The starting design is a 118-residue nanobody aimed at a glutaredoxin family protein from Bacillaceae. Every structure and binding change here is a computed prediction, not a laboratory observation.

Target: MLLLYTIEGCSQCHKVKGRLNSLSLPFIERNILKHKSLAAELQAINGEVVIPALRADNKIFTGCQLNKILKDENVHELHLYVDGC

Starting design: QVQLVEYGGGSVQAGGYLRLSCVASGSSFNINYEGWYRQAPGKERELVASINSNGIIDYADSVKGRFTISRDNAKNTVYLQMNSLKPEDTAVYYCAAIVRGEQYKLYWGQGTQVTVSS

Computed backbone of the complex, before any changes:
């Protein structure tokens, strides 16, 4: 299950959605401004709230790790991209 | 690199009022969203009020008509006017801001205690 955390008016969120669709990877969008606990939830899990954020099971990808995992790479190899920037 | 500092917390009796302020400081930043969250003991932190860069405001149902959020862009300060306070408003109140850059990042203040006694 992939979860994509977004906010309104986020151009990078739109790019990530387009990439996930092109990879045929189903995901659930979670807009942190529309659900009162989501920002705090993401803070607790990840130690920070950075948007867009992609959650795969218990792993969260943001920033350069997110960019790396979304290249023409196999998403079940997520541990190969934990070492980031 | 944004630092948020809350002011104005304290203790009041039910029916009273408080005005919280949140001052943002740091290097050059573009704030996309500012809000107030609160966390009572044993509960999850919840959104109370928010204002986005277009001036669109949202309130939790429990505070509508009693709380007012406002922003002074010249001072990088957001305010929460809290009227008709109730014991259930007792919580630590946190200022939050989402700053736009290569990605959006949410920053939290340290929190300020608000206690409403009957």
């Amino acid at each position: 299950m992939l979860l994509l955390y977004t906010i309104e008016g986020c151009s990078q969120c739109h790019k990530v959605k387009g990439r996930l669709n092109s990879l045929s990877l189903p995901f659930i969008e979670r807009n942190i401004l529309k659900h009162k606990s989501l920002a705090a939830e993401l803070q607790a899990i990840n130690g920070e709230v950075v948007i867009p954020a992609l959650r795969a099971d218990n792993k969260i990808f943001t920033g350069c790790q997110l960019n790396k995992i979304l290249k023409d790479e196999n998403v079940h190899e997520l541990h190969l991209y934990v070492d980031g920037c | 690199q944004v630092q948020l500092v809350e002011y104005g917390g304290g203790s009041v009796q039910a029916g009273g009022y408080l005005r919280l302020s949140c001052v943002a400081s740091g290097s050059s930043f573009n704030i996309n969203y500012e809000g107030w969250y609160r966390q009572a003991p044993g509960k999850e932190r919840e959104l109370v009020a928010s204002i986005n860069s277009n001036g669109i405001i949202d309130y939790a149902d429990s505070v509508k008509g009693r709380f007012t959020i406002s922003r002074d862009n010249a001072k990088n300060t957001v305010y929460l006017q809290m009227n008709s306070l109730k014991p259930e408003d007792t919580a630590v109140y946190y200022c939050a801001a989402i700053v736009r850059g290569e990605q959006y990042k949410l920053y939290w203040g340290q929190g300020t205690q608000v206690t409403v006694s009957s």

Numbering is sequential along each chain and follows no antibody scheme. The binder's CDR3 lies along a target strand, with Tyr104 and Leu106 making backbone hydrogen bonds to target Ile51 and Val49. Binder Ile98 rests on target Ile7, and Tyr33 in CDR1 on target Leu33. From the binder's framework, Glu46 and Leu47 hold target Lys36, while Tyr37 and Trp108 meet a helix at target Ala39.

## Mutant 1

Binder Tyr33, against target Leu33, changes to Trp, and Asp58 in CDR2, with no steady contact, to Glu. Which way does predicted affinity move from the starting design?

Result: Sharply upward, making this the running best. Trp33 stays on target Leu33, which binder Ile98 now touches too, and Glu58 forms a salt bridge with target Lys34. A broader ring and a longer acid plausibly reach their partners better, though their shares cannot be separated.

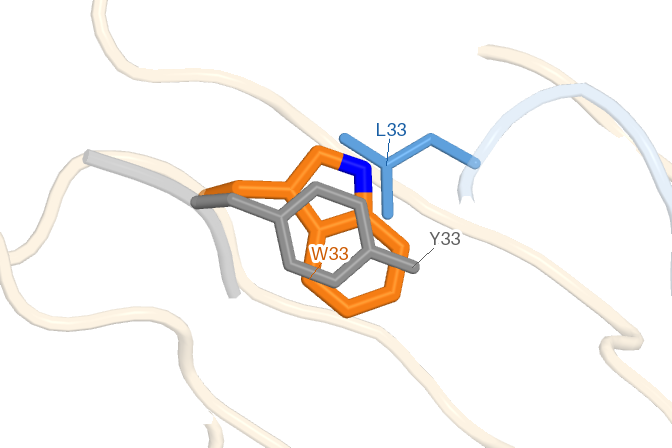
Tyr33 to Trp beside target Leu33, with the old side chain gray, the new one orange and the target blue. Only one of the repeated predictions is pictured each time, with dashes for its possible hydrogen bonds; some don't hold up in repeat predictions, and the text doesn't count them.

## Mutant 2

Binder Leu106, which packs and pairs backbones with target Val49, changes to Met. True or false: this mutant and the running best are predicted to bind about equally?

Result: False; the mutant is predicted to bind better and becomes the running best. Met106 keeps both interactions and adds target Ala39, probably because its longer, flexible chain spans the gap between strand and helix.

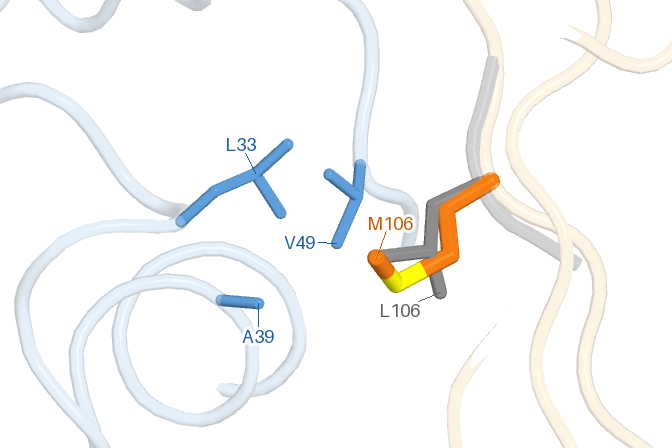
Leu106 to Met with target Leu33, Ala39 and Val49.

## Mutant 3

Binder Glu58, paired with target Lys34, changes to Lys, and Tyr104 to Trp. The tyrosine packs on target Ile7 and Cys10 and hydrogen-bonds to the backbone of target Gly9. Should this mutant bind worse than the running best?

Result: No, it should bind about the same, and is not adopted. The salt bridge disappears, and Trp104 trades the Gly9 hydrogen bond for packing there. Either the bridge matters little or the larger ring compensates.

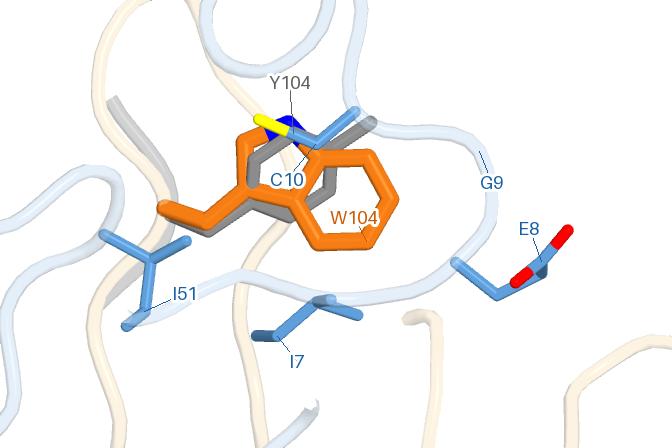
Tyr104 to Trp with target Ile7, Gly9, Cys10 and Ile51.

## Mutant 4

Binder Asn32 in CDR1, grazing target Ile7, changes to Asp, and Tyr104, on target Ile7 and Cys10, to Arg. What does this do to predicted binding?

Result: It erodes it, so the running best stands. Asp32 finds no steady partner, and Arg104 keeps the hydrogen bonds but loses target Cys10. A charge may suit this largely nonpolar patch poorly, though either change could be responsible.

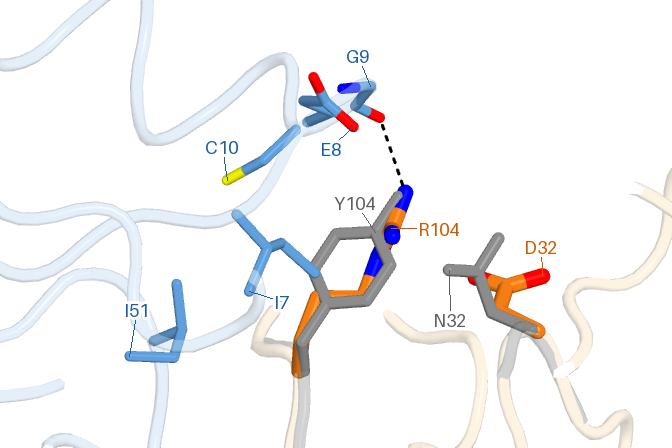
Tyr104 to Arg and Asn32 to Asp with target Ile7, Glu8, Gly9 and Cys10.

## Mutant 5

Binder Ile98, on target Ile7 and Leu33, changes to Phe, and Tyr104, on target Ile7 and Cys10, to His. Where does computed affinity go?

Result: Essentially nowhere, and neither change is kept. The pose shifts: Phe98 meets target Ile7, Ile32 and Ile51, and His104 adds packing on Ile51 but drops the Gly9 hydrogen bond. Binder Glu46 loses its salt bridge to target Lys36, so gains and losses may cancel.

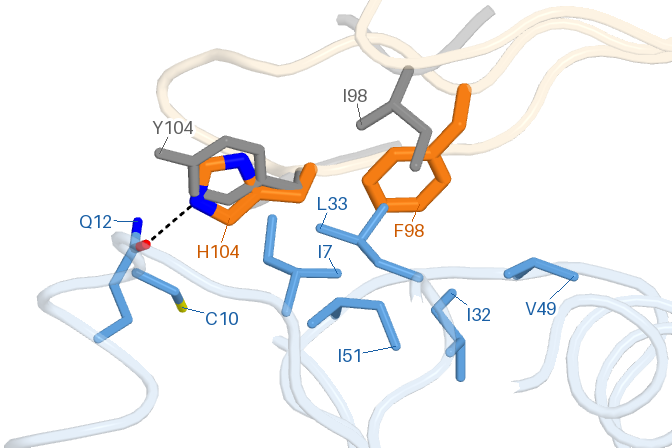
Tyr104 to His and Ile98 to Phe with target Ile7, Cys10, Ile32, Leu33 and Ile51.

## Mutant 6

Binder Trp33, on target Leu33, changes to Phe, and Tyr104, on the target's Ile7 to Cys10 loop, to Thr. Is it true that predicted binding stays about equal?

Result: False; it is far weaker, and the mutant is dropped. Phe33 has no steady contact, and Thr104 loses target Gly9 and Cys10. Threonine is probably too short to cover the loop, though its effect is not isolated.

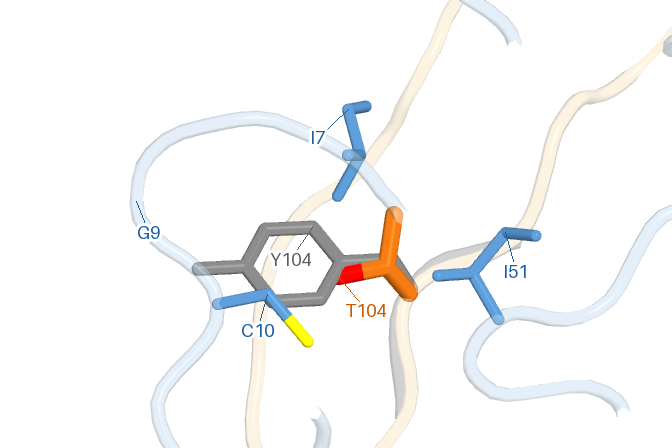
Tyr104 to Thr with target Ile7, Gly9, Cys10 and Ile51.

## Mutant 7

Binder Tyr104, on that same loop, changes to Lys. Binder Lys105, which lies on target Val50 and forms a salt bridge with target Glu48, changes to Arg. Should we expect weaker binding?

Result: Yes, much weaker, so both are discarded. Arg105 keeps its partners, and Lys104 loses only the hydrogen bond to target Gly9. The contacts hardly explain so large a fall; placing a charge against nonpolar residues may be the cost.

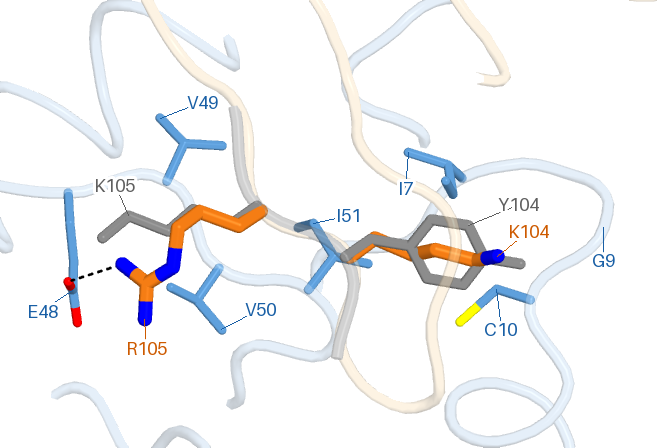
Tyr104 to Lys and Lys105 to Arg with target Ile7, Cys10, Glu48 and Val50.

## Mutant 8

Binder Gln103, resting on target Val50, changes to Met. How does modelled binding respond?

Result: It stays much as it is, and Gln103 remains. Met103 also reaches target Thr62 and Gly63, but extra contact here seems to be worth little.

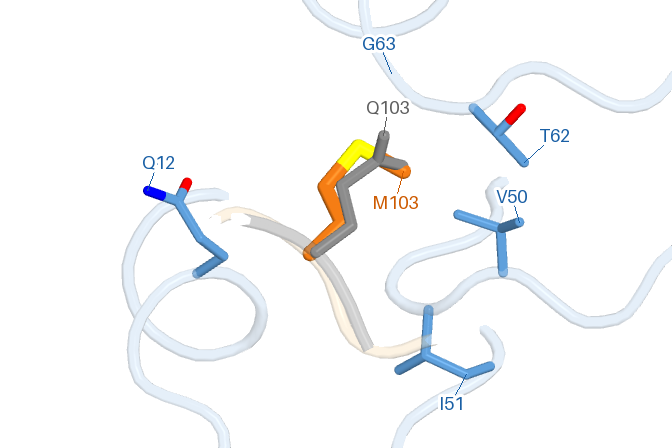
Gln103 to Met with target Val50, Thr62 and Gly63.

## Mutant 9

Binder Asn32, just brushing target Ile7, changes to His, and Gln103, on target Val50, to Asn. In which direction does predicted affinity move?

Result: Upward, and this becomes the running best. His32 hydrogen-bonds to the backbone of target Glu8 and packs on target Gly9, while Asn103 stays on Val50. The new hold on the loop is a likely reason, though neither change is tested alone.

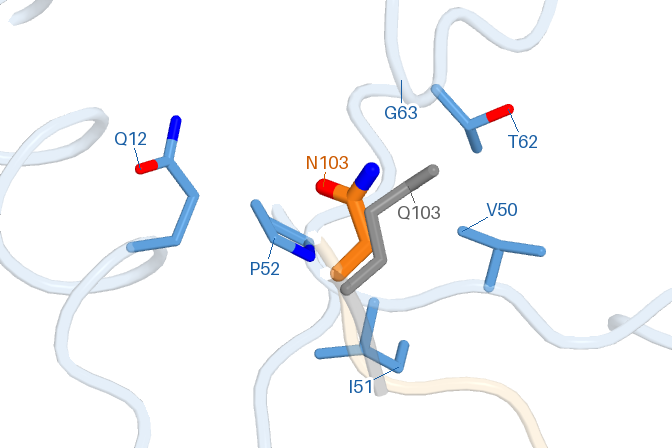
Gln103 to Asn with target Gln12, Val50 and Gly63.

## Mutant 10

Binder Arg100, in faint contact with target Ser11, changes to Lys, and Tyr104, on target Ile7 and Cys10, to Met. True or false: predicted binding roughly matches the running best?

Result: True, and the running best stays. Lys100 has no steady partner. Met104 loses the hydrogen bond to target Gly9 but keeps the packing, suggesting that a sizeable uncharged chain can stand in for the ring here.

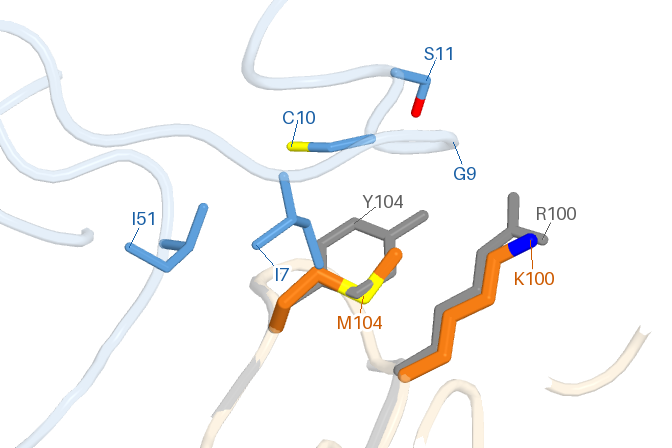
Tyr104 to Met and Arg100 to Lys with target Ile7, Cys10 and Ser11.

## Mutant 11

Binder Glu58, paired with target Lys34, changes to His, and Ile98, on target Ile7 and Leu33, to Lys. Should this bind worse?

Result: Yes, it should bind far worse, and is set aside. No reliable pose emerges, so new contacts are unknown. Mutant 3 tolerates losing Glu58, which casts suspicion on a lysine charge among hydrophobic side chains.

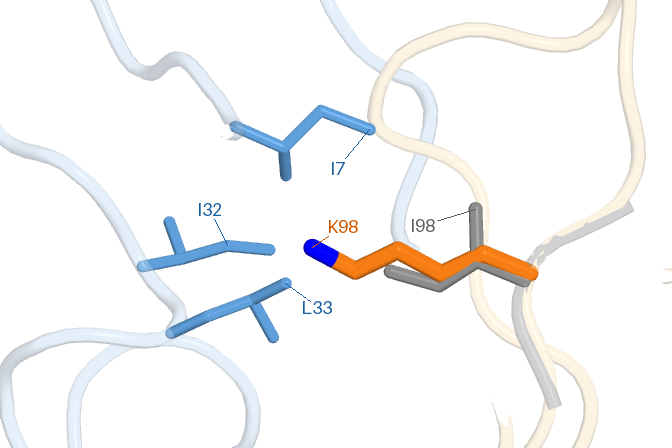
Ile98 to Lys, overlaid on the earlier design's pose, with target Ile7, Ile32 and Leu33.

## Mutant 12

Binder His32, holding target Glu8 and Gly9, changes to Ala, and Asn103, on target Val50, to Asp. What happens to predicted binding?

Result: It weakens, and neither change is kept. Ala32 loses the loop, while Asp103 still touches target Val50. This fits a useful role for His32, although the added negative charge may also cost something.

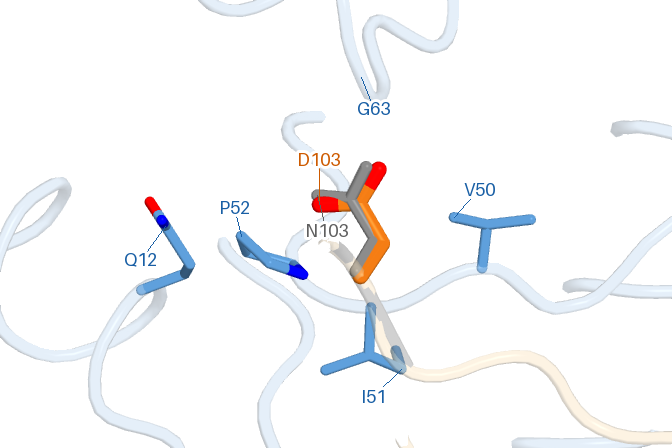
Asn103 to Asp with target Gln12, Val50 and Gly63.

## Mutant 13

Binder Ile98, on target Ile7 and Leu33, changes to Ser. Which way does computed affinity go?

Result: Steeply downward, so Ile98 stays. The binder's placement becomes uncertain. This lone change shows that the position matters, probably because small, polar serine cannot fill the hydrophobic space.

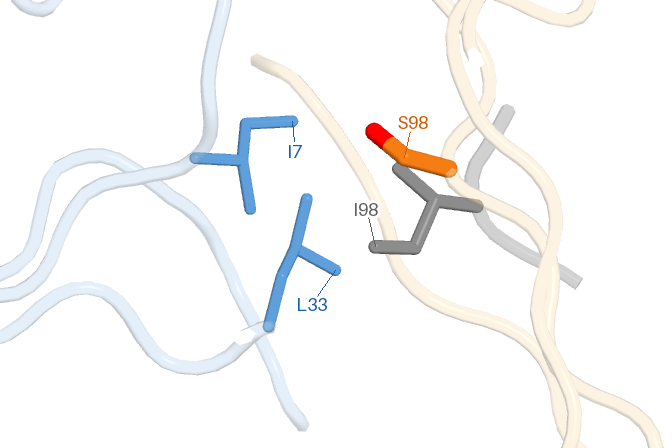
Ile98 to Ser with target Ile7 and Leu33.

## Mutant 14

Binder Ile98, on target Ile7 and Leu33, changes to Tyr, and Tyr104, on target Ile7 and Cys10, to Arg. True or false: predicted binding is about unchanged?

Result: False; it is far weaker, and the mutant is dropped. With no trustworthy pose, one can only infer that a bulky phenol and a charge together disturb the packing around target Ile7.

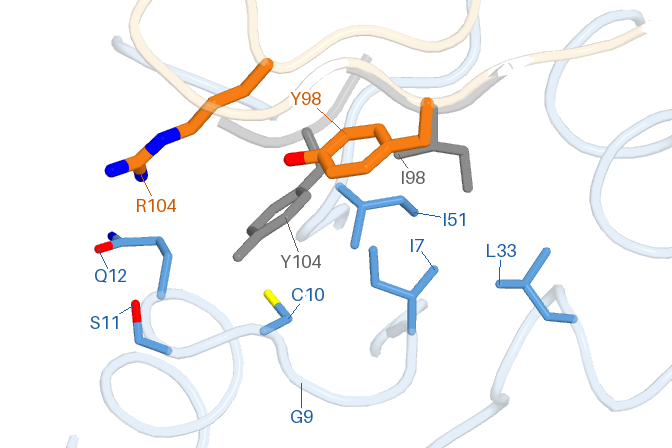
Tyr104 to Arg and Ile98 to Tyr, overlaid on the earlier design's pose, with target Ile7, Cys10 and Leu33.

## Mutant 15

Binder Trp33, on target Leu33, changes to Val, and Asn103, on target Val50, to Trp. Should we expect worse binding than the running best?

Result: No, about the same, and it is not adopted. Val33 still touches target Leu33, and Trp103 extends to target Gly63 and Cys64. A large ring at binder position 33 appears dispensable, at least alongside Trp103.

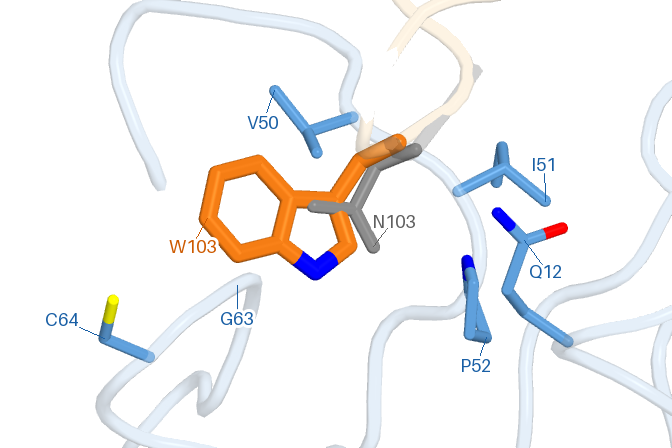
Asn103 to Trp with target Val50, Gly63 and Cys64.

## Mutant 16

Binder Ile98, on target Ile7 and Leu33, changes to Val, and Tyr104, on target Ile7 and Cys10, to Glu. How is predicted binding affected?

Result: It declines, and the running best holds. Val98 loses target Ile7, Glu104 keeps the packing but not the Gly9 hydrogen bond, and binder His32 releases the loop. Shorter reach and a poorly placed charge may both contribute.

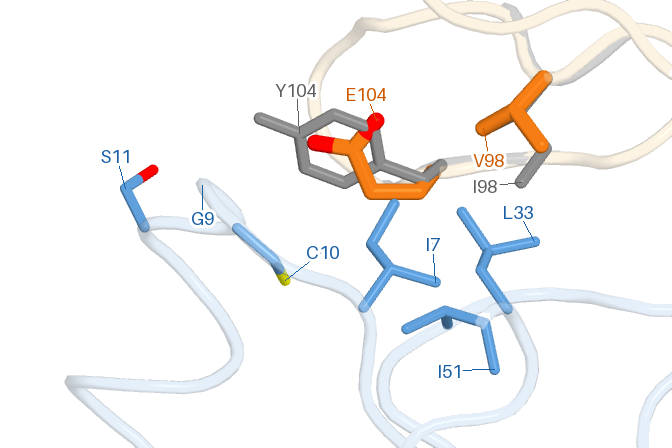
Tyr104 to Glu and Ile98 to Val with target Ile7, Gly9, Cys10 and Leu33.

## Mutant 17

Binder Ile98, on target Ile7 and Leu33, changes to Phe, and Tyr104, on target Ile7 and Cys10, to Met. Where does predicted affinity move?

Result: Far downward, so both are discarded. Phe98 adds target Ile32, Val49 and Ile51, while Met104 loses target Gly9 and Cys10. Each change is tolerated in another pairing, so together they may crowd each other.

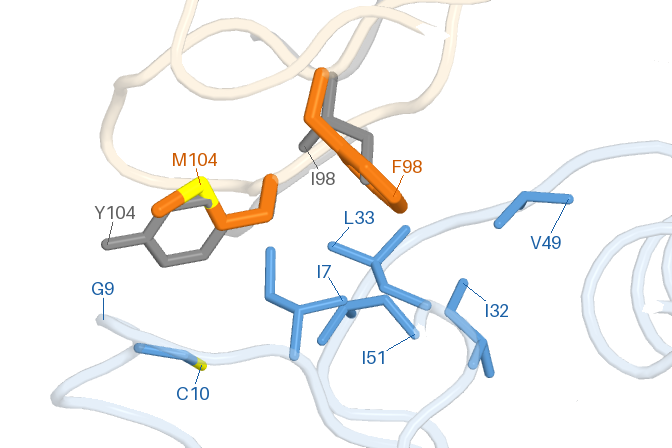
Tyr104 to Met and Ile98 to Phe with target Ile7, Cys10, Ile32, Leu33, Val49 and Ile51.

## What the target wants

The overall best is mutant 9, predicted to bind far better than the start, with a confidently modelled interface. It carries His32, Trp33, Glu58, Asn103 and Met106.

Final design: QVQLVEYGGGSVQAGGYLRLSCVASGSSFNIHWEGWYRQAPGKERELVASINSNGIIEYADSVKGRFTISRDNAKNTVYLQMNSLKPEDTAVYYCAAIVRGENYKMYWGQGTQVTVSS

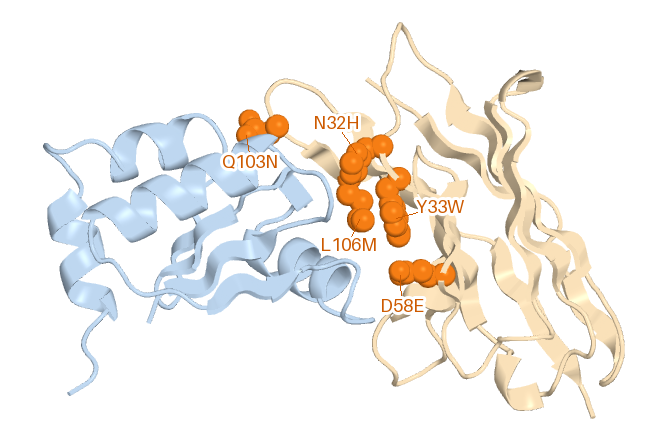
The final complex, with the target pale blue, the binder pale orange and the changed side chains as orange spheres.

The predictions favor a CDR3 whose backbone pairs with target Val49 and Ile51, flanked by well-fitted hydrophobic side chains. Binder position 98 does best with Ile against target Ile7 and Leu33, and 106 with Met reaching target Ala39 and Val49. Position 104 suits Tyr, although Trp, His and Met pass in some pairings.

Around this core, the favored binder has His32 on target Glu8 and Gly9, a nonpolar contact from position 33 to target Leu33, and salt bridges from Glu46, Glu58 and Lys105 to target Lys36, Lys34 and Glu48 respectively. Position 103 accepts varied uncharged side chains.

The predictions argue against small or polar residues at binder position 98 and against charge at 104, though the latter evidence comes only from paired changes. Extra contacts alone do not ensure better predicted binding.